Engineer: Which surface of the target does this nanobody cover?

Analyst: A mostly helical face of NrdR, a transcriptional repressor from Heyndrickxia coagulans, plus neighbouring strands and loops. Every structure and binding effect here is computed, not measured.

Engineer: The target sequence is MEETPLIVVKKDGNREEFNREKILRGLIKACEKRPVSLDQLEKISMEIEKEIRRQGYTEVSSTLIGEMVMDRLSKVDEVAYVRFASVYRQFKDLNVFLDELKELLNKNA

The starting nanobody is EVQLVESGGGLVQAGESLRLSCAASGSISSFSEMGWYRQPPGKQREGVAAITSDGLKSYAESVKGRFAISKANAKNTVYLQMNSLRPEDTAVYYCKVWKFGSKYWGQGTQVTVSS

In silico complex, binder last:
Amino acid sequence: MEETPLIVVKKDGNREEFNREKILRGLIKACEKRPVSLDQLEKISMEIEKEIRRQGYTEVSSTLIGEMVMDRLSKVDEVAYVRFASVYRQFKDLNVFLDELKELLNKNA
Amino acid sequence: EVQLVESGGGLVQAGESLRLSCAASGSISSFSEMGWYRQPPGKQREGVAAITSDGLKSYAESVKGRFAISKANAKNTVYLQMNSLRPEDTAVYYCKVWKFGSKYWGQGTQVTVSS
Repeated sequence: MEETPLIVVKKDGNREEFNREKILRGLIKACEKRPVSLDQLEKISMEIEKEIRRQGYTEVSSTLIGEMVMDRLSKVDEVAYVRFASVYRQFKDLNVFLDELKELLNKNA
Repeated sequence: EVQLVESGGGLVQAGESLRLSCAASGSISSFSEMGWYRQPPGKQREGVAAITSDGLKSYAESVKGRFAISKANAKNTVYLQMNSLRPEDTAVYYCKVWKFGSKYWGQGTQVTVSS
């Protein structure tokens, strides 16, 4: 079975090799002072890597990775999800941010 | 709720082209990433092509150079232009979108390429 390098394409077009530790560091930051164990975050990072590699892409956008992180965080800790989403989505104004939060609350209600 | 409807599938001969469309309920500018996946007979569903809201495109190695993904925000539609089709491209093709950490799938459209 051939192992193909996995490349992440960032929003600015720059490429870097996929690094699960970068995902883990982002999860840790989002969950700072939250009741979420390091073991849970490590499991999430491993699940994300496994799924990306299973899909067969050799290149993935950092946008996809961010969506997968948000998907997992929304099921673990809503505050951590909001913290990650606010940074990752780079909302341009408060109303856009509020609209996204309302969708989150409706989804989880 | 996001609804996705794929169209454009069919039976073609090797070497021919098809264009798949995925029409979304609501504005596709609100999706962070949109893409096409396919499930060949008896195999797991695999990625084909994806496009971010900013227009950044990604392709599976097996289709690179032959397939092109695009979108038309005004029509709320994502397209997959499939050129130089081969029998191994035979599969059910699915549209998938990401919005706010949620993923949504279409129902799929069959593409069959005869030799």

Numbering runs sequentially along each chain, and swaps are always in the binder. What does Phe100Gly do in CDR3?

Analyst: It is predicted to be deleterious. Phe100 packs against target Arg89, Phe91 and Glu100, while its backbone hydrogen-bonds to target Glu67 and Tyr81. Glycine leaves no confident pose, probably because the ring's packing is gone.

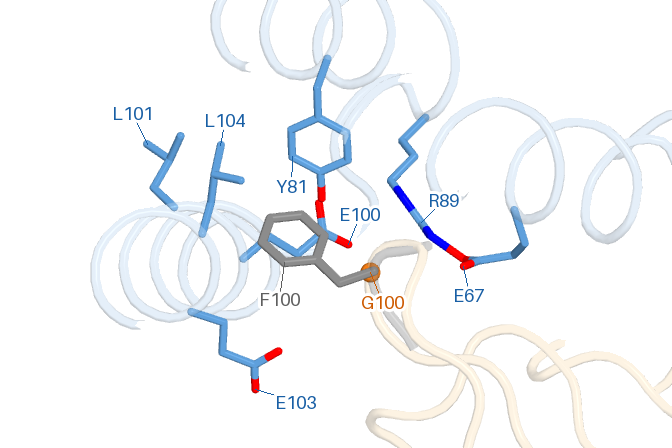
Phe100Gly near target Glu67, Tyr81 and Arg89, with the old side chain gray, the new orange and target residues blue. These views use one predicted model apiece and draw its polar contacts as dashes; the description keeps to bonds found in a majority of the models.

Engineer: And Phe100Ile?

Analyst: Predicted affinity decreases sharply, and the binder cannot be placed reliably. Isoleucine is hydrophobic but branched, so shape seems to matter here.

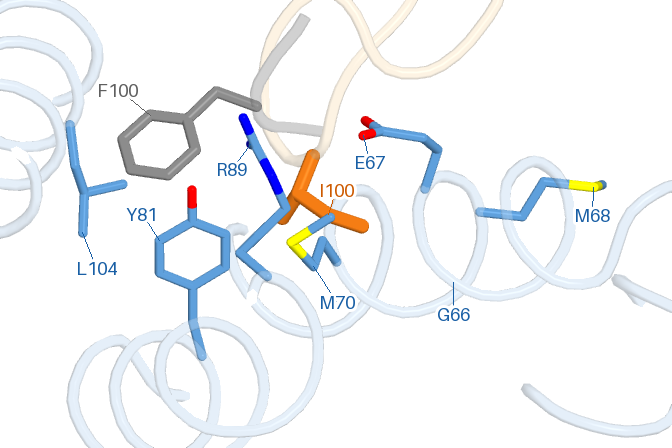
Phe100Ile overlaid on the parent pose, near target Glu67, Tyr81 and Arg89.

Engineer: What about Gly101Leu, next door?

Analyst: It is predicted to be strongly deleterious. Gly101's backbone hydrogen-bonds to target Glu67, a close approach that may leave no room for a side chain. With leucine, the pose is uncertain.

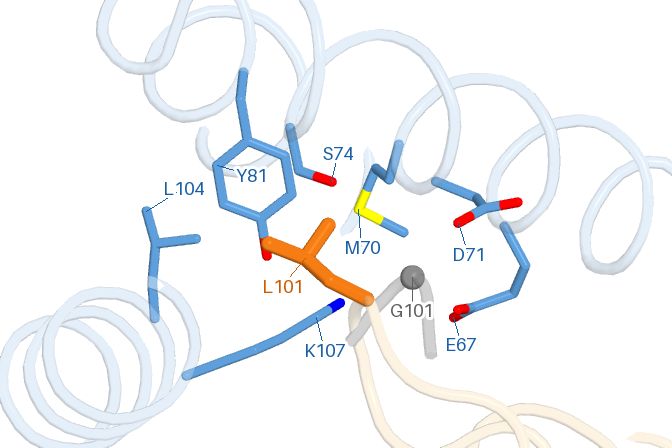
Gly101Leu overlaid on the parent pose, near target Glu67, Met70 and Asp71.

Engineer: How does Ser32Thr fare in CDR1?

Analyst: Predicted affinity decreases. Ser32 hydrogen-bonds to and rests against target Glu67. Threonine keeps a hydroxyl but gives no dependable pose, so its extra methyl may crowd the contact.

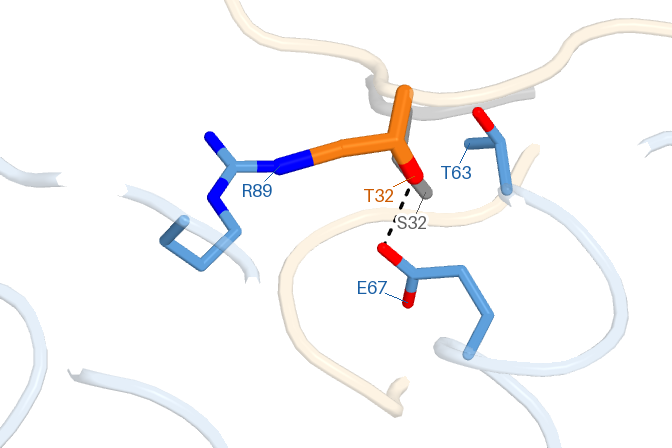
Ser32Thr beside target Thr63, Glu67 and Arg89.

Engineer: And Gly101Lys?

Analyst: Predicted affinity decreases steeply. Lysine might seem to suit target Glu67, glycine's backbone partner, but no clear pose emerges. Space probably outweighs charge.

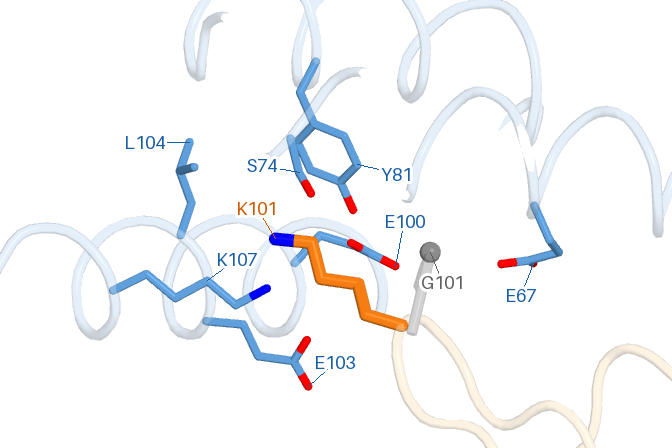
Gly101Lys among target Glu67, Tyr81 and Lys107.

Engineer: What happens with Glu33Tyr in CDR1?

Analyst: The swap is predicted to be highly deleterious. Glu33 hydrogen-bonds to target Ser61 and lies against target Leu64. Tyrosine leaves the placement unresolved, perhaps because a rigid ring cannot reproduce that fit.

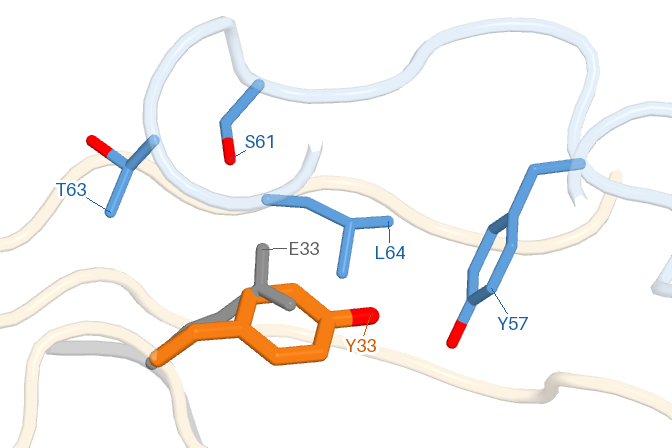
Glu33Tyr overlaid on the parent pose, near target Ser61 and Leu64.

Engineer: Take Tyr59Thr, Phe100Tyr and Gly101Tyr together.

Analyst: Predicted affinity decreases greatly, with no trustworthy pose. Tyr59 in CDR2 only grazes target Tyr57 and Thr58, while the other two hold CDR3 against target Glu67. Losing Gly101 is a plausible cause, but no swap is isolated.

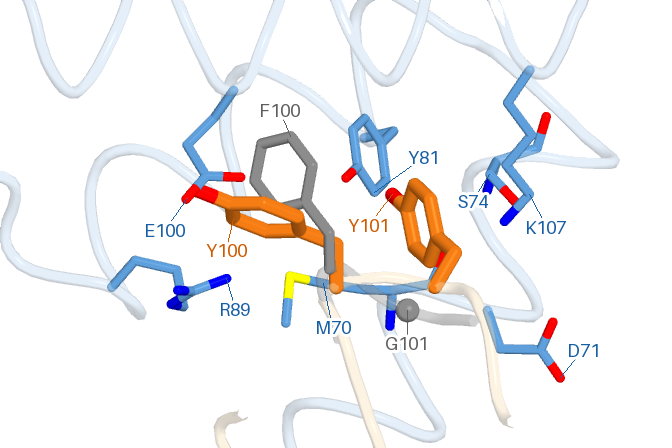
Phe100Tyr and Gly101Tyr overlaid on the parent pose, near target Met70, Tyr81 and Arg89.

Engineer: What about Phe100His?

Analyst: It is predicted to be neutral, so the parent sequence, our best so far, remains the starting design. Histidine keeps both backbone hydrogen bonds, to target Glu67 and Tyr81, though not phenylalanine's packing. A flat ring may suffice to position the backbone.

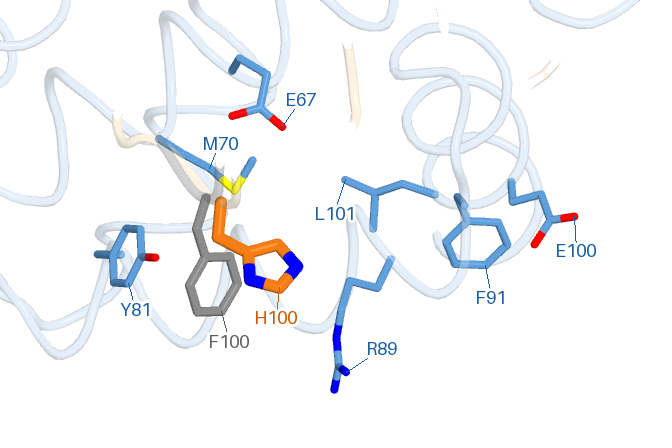
Phe100His beside target Glu67, Tyr81 and Arg89.

Engineer: The next round combines Leu56Gln, Ser58Tyr and Lys99Gln.

Analyst: The trio is predicted to be beneficial and becomes the parent sequence. In CDR2, Gln56 touches target Val9 as leucine did. Ser58 hardly reached the target, whereas Tyr58 spreads across target Tyr57, Glu59, Val60 and Ser61. In CDR3, position 99 trades a salt bridge with target Glu103 for hydrogen bonds to target Glu100 and, through its backbone, Glu67.

Elsewhere, binder Ser27 and Ser29 gain hydrogen bonds to target Asp99 and Asp93, binder Ser102 loses one to target Lys107, and binder Glu1 nears the like-charged target Glu103. Tyrosine's broader coverage is an attractive explanation, but the credit belongs to the set.

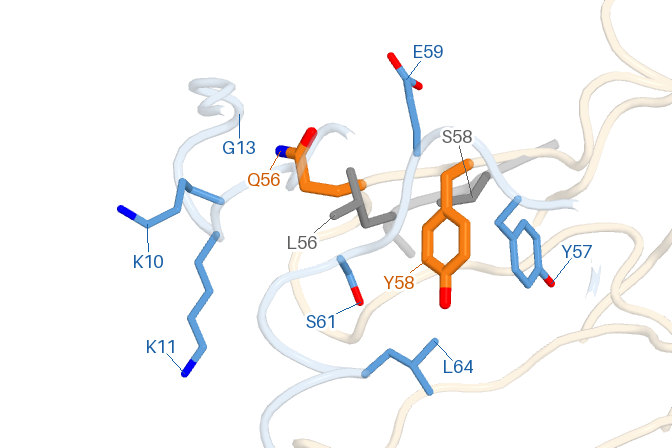
Ser58Tyr and Leu56Gln near target Lys11, Tyr57, Glu59 and Ser61.

Engineer: And Ser29Trp with Phe31Ser, in CDR1?

Analyst: Predicted affinity decreases substantially, and the pose is undetermined. Ser29 hydrogen-bonds to target Asp93 and touches target Val96; Phe31 packs along target Arg89 and Lys92. Either added bulk or the lost ring could be responsible.

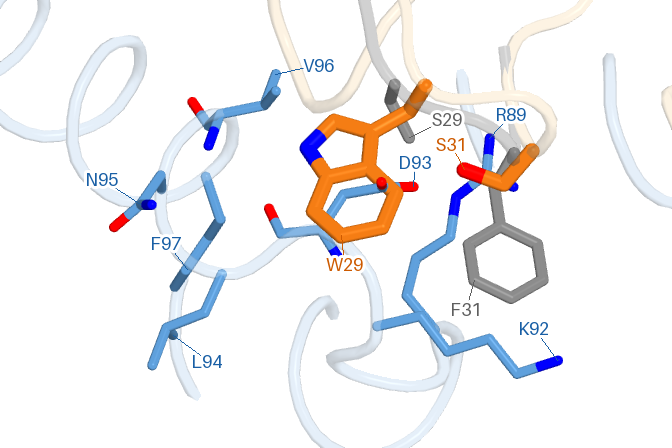
Phe31Ser and Ser29Trp overlaid on the parent pose, near target Arg89, Lys92 and Asp93.

Engineer: What of Asp54Gly, Trp98Leu and Phe100Ile?

Analyst: Together they are predicted to be severely deleterious. Asp54 in CDR2 rests on target Lys11, and Trp98 in CDR3 covers target Leu64, Glu67, Met68 and Asp71. No reliable pose remains, but Phe100Ile was already costly alone, so this says little about the others.

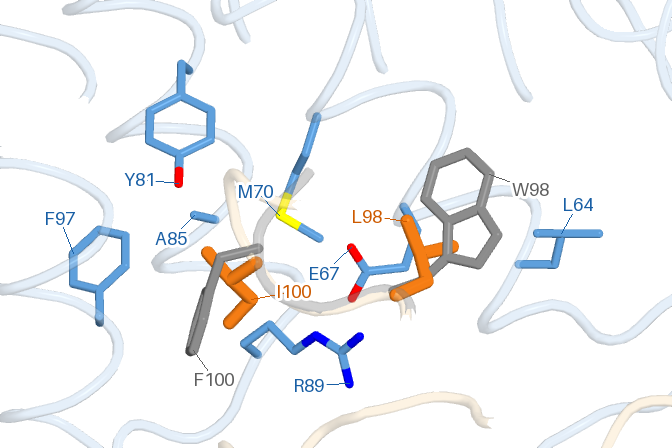
Phe100Ile and Trp98Leu overlaid on the parent pose, near target Leu64, Glu67 and Arg89.

Engineer: How about Phe100Arg alone?

Analyst: A large decrease in affinity is predicted. Arginine keeps the backbone bond to target Tyr81, but loses the one to Glu67 and the packing on target Arg89, Val96, Phe97 and Glu100. Binder Ser27 and Ser29 lose their hydrogen bonds too. A flexible positive chain beside target Arg89 seems a poor substitute for a ring.

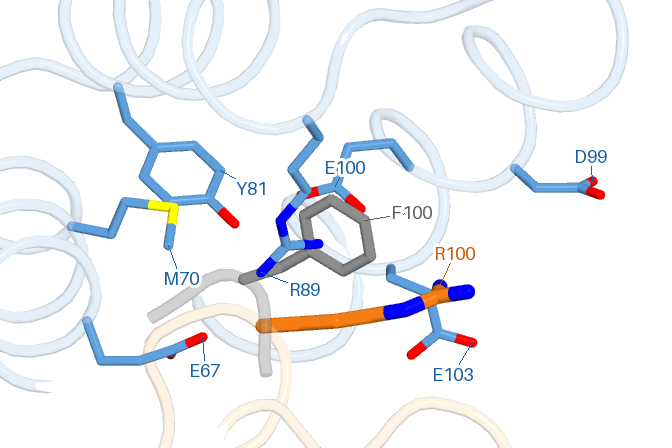
Phe100Arg among target Glu67, Tyr81, Arg89 and Glu100.

Engineer: Now Phe31Tyr, Asp54Ser and Trp98Ile?

Analyst: This combination is predicted to be very deleterious, with no settled pose. It adds a hydroxyl to the ring on target Arg89 and Lys92, removes a negative charge beside target Lys11, and shrinks the cover over target Leu64 and Met68. These effects cannot be separated.

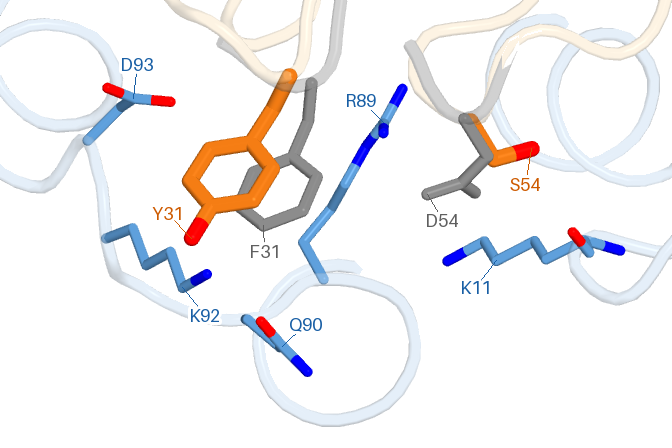
Phe31Tyr and Asp54Ser overlaid on the parent pose, near target Lys11, Arg89 and Lys92.

Engineer: And Tyr58His with Trp98Thr?

Analyst: Predicted affinity decreases sharply, and the docking is uncertain. Both swaps shrink broad aromatics, one spanning target Tyr57 to Ser61, the other lying on the helix bearing target Leu64 and Met68. Lost packing at either could explain it.

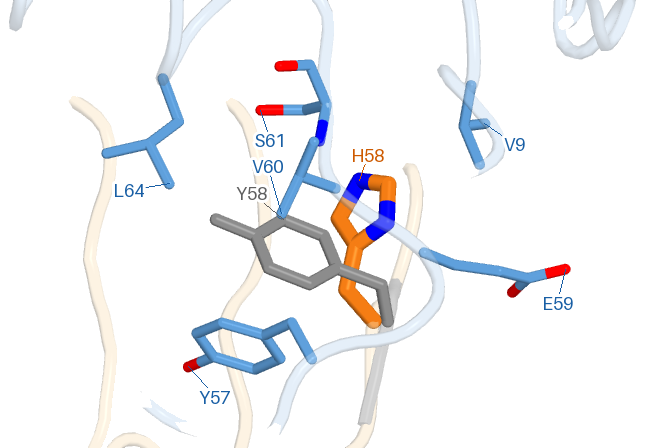
Tyr58His overlaid on the parent pose, near target Tyr57, Glu59 and Val60.

Engineer: What do Glu33Tyr, Tyr59Phe and Trp98Leu do together?

Analyst: They are predicted to be strongly deleterious, leaving no credible pose. Tyr59 merely brushes target Tyr57, while Glu33 and Trp98 both contact target Leu64. Glu33Tyr was damaging alone and could account for this.

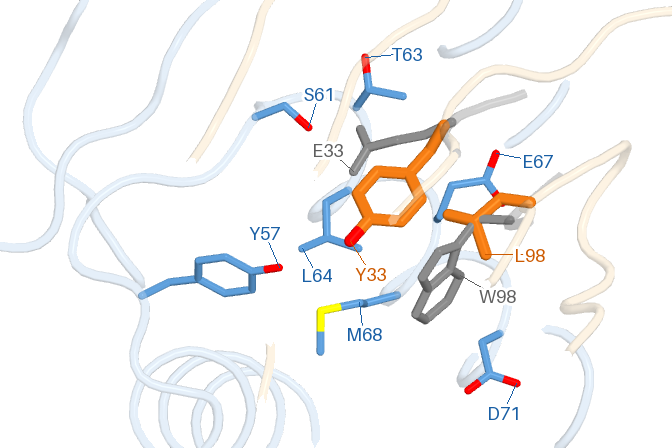
Glu33Tyr and Trp98Leu overlaid on the parent pose, near target Ser61, Leu64 and Met68.

Engineer: What about Gln56Ile?

Analyst: Predicted affinity increases, and the swap joins the parent sequence. Both residues pack against target Val9, but nonpolar isoleucine plausibly suits valine better. Binder Phe100 also regains target Phe91, and the like-charge pairing of binder Glu1 disappears, as do the Ser27 and Ser29 hydrogen bonds. The gain may therefore not be purely local.

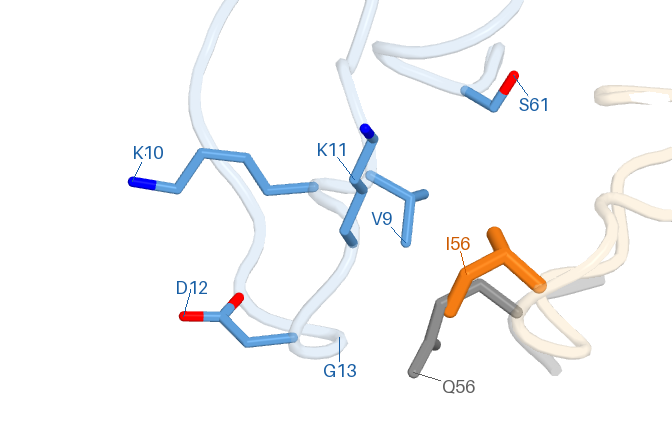
Gln56Ile beside target Val9, Lys11 and Gly13.

Engineer: And Gln99Arg with Ser102Lys, in CDR3?

Analyst: The pair is predicted to be beneficial and is carried forward. Gln99 by now only skims target Glu67 and Glu100, whereas Arg99 forms a salt bridge with that Glu100. Ser102 made little contact, and Lys102 sits near target Lys107, a like charge that does not explain a gain. Binder Phe100 shifts from target Phe91 to Phe97. The salt bridge probably helps, though neither swap appears alone.

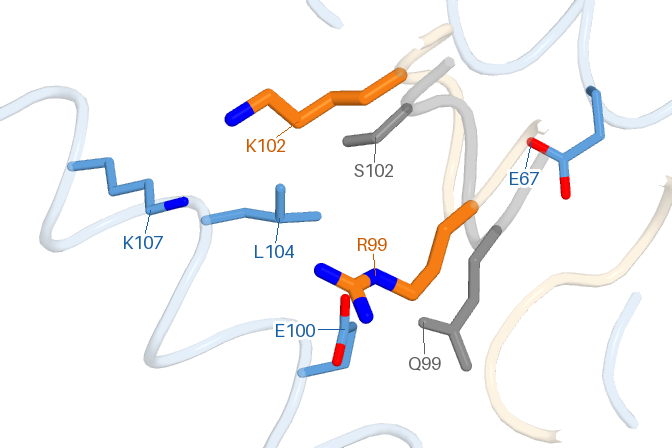
Gln99Arg and Ser102Lys near target Glu67, Glu100 and Lys107.

Engineer: How do Tyr58Gly and Gly101Asp fare?

Analyst: Predicted affinity decreases steeply, without a dependable pose. One strips the ring from the target strand around Val60; the other puts an acid where the backbone meets target Glu67. Either could be enough.

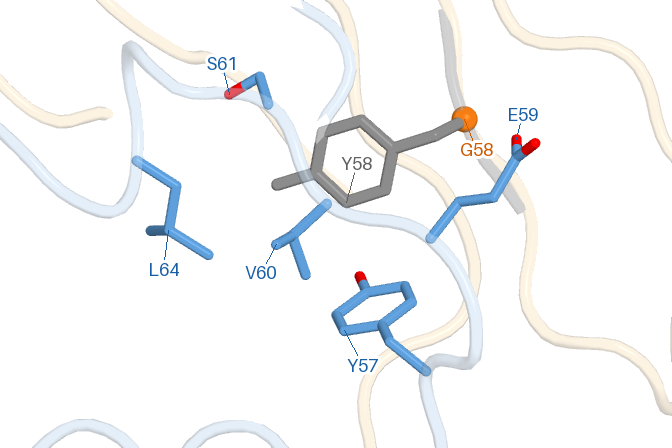
Tyr58Gly overlaid on the parent pose, near target Tyr57, Val60 and Ser61.

Engineer: And Gly101Pro?

Analyst: It is predicted to be highly deleterious, and no firm pose emerges. Proline lacks the backbone NH that can donate a hydrogen bond to target Glu67 and, like every replacement here, adds bulk.

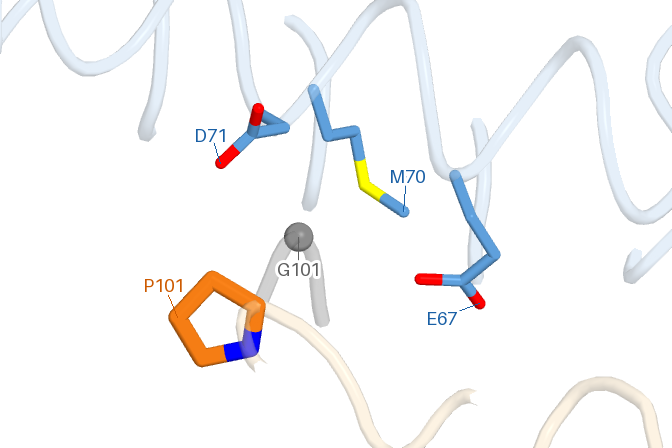
Gly101Pro beside target Glu67, Met70 and Asp71.

Engineer: Which design comes out best overall?

Analyst: The one carrying Leu56Ile, Ser58Tyr, Lys99Arg and Ser102Lys relative to the start. Its predicted affinity is far higher, and its interface is modelled with confidence.

Its sequence is EVQLVESGGGLVQAGESLRLSCAASGSISSFSEMGWYRQPPGKQREGVAAITSDGIKYYAESVKGRFAISKANAKNTVYLQMNSLRPEDTAVYYCKVWRFGKKYWGQGTQVTVSS

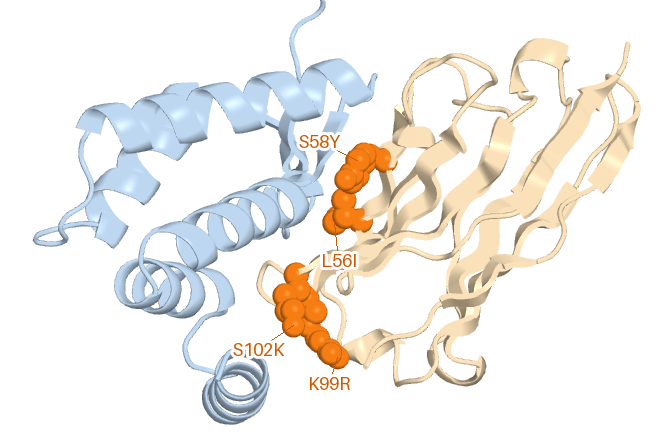
The final complex, with the target pale blue, the binder pale orange and changed side chains as orange spheres.

Engineer: So what does this target want from a binder?

Analyst: The predictions favor preserving the cluster around target Glu67: a small serine at binder position 32, glycine at 101, and a flat ring at 100, phenylalanine or histidine, with backbone bonds to target Glu67 and Tyr81. They also favor Glu33 against target Ser61 and Leu64, and isoleucine over glutamine at 56, facing target Val9.

With evidence only from combined swaps, they favor binder Trp98 over target Leu64 and Met68, Tyr58 along the target strand, and Arg99 paired with target Glu100. The final model also has binder Lys103 bridging to target Asp71, and framework Tyr37, Gln44, Arg45 and Gly47 holding target Arg54 and Gln55, though no round probes these.

The predictions argue against a side chain at binder position 101, glycine, isoleucine or arginine at 100, threonine at 32, and tyrosine at 33.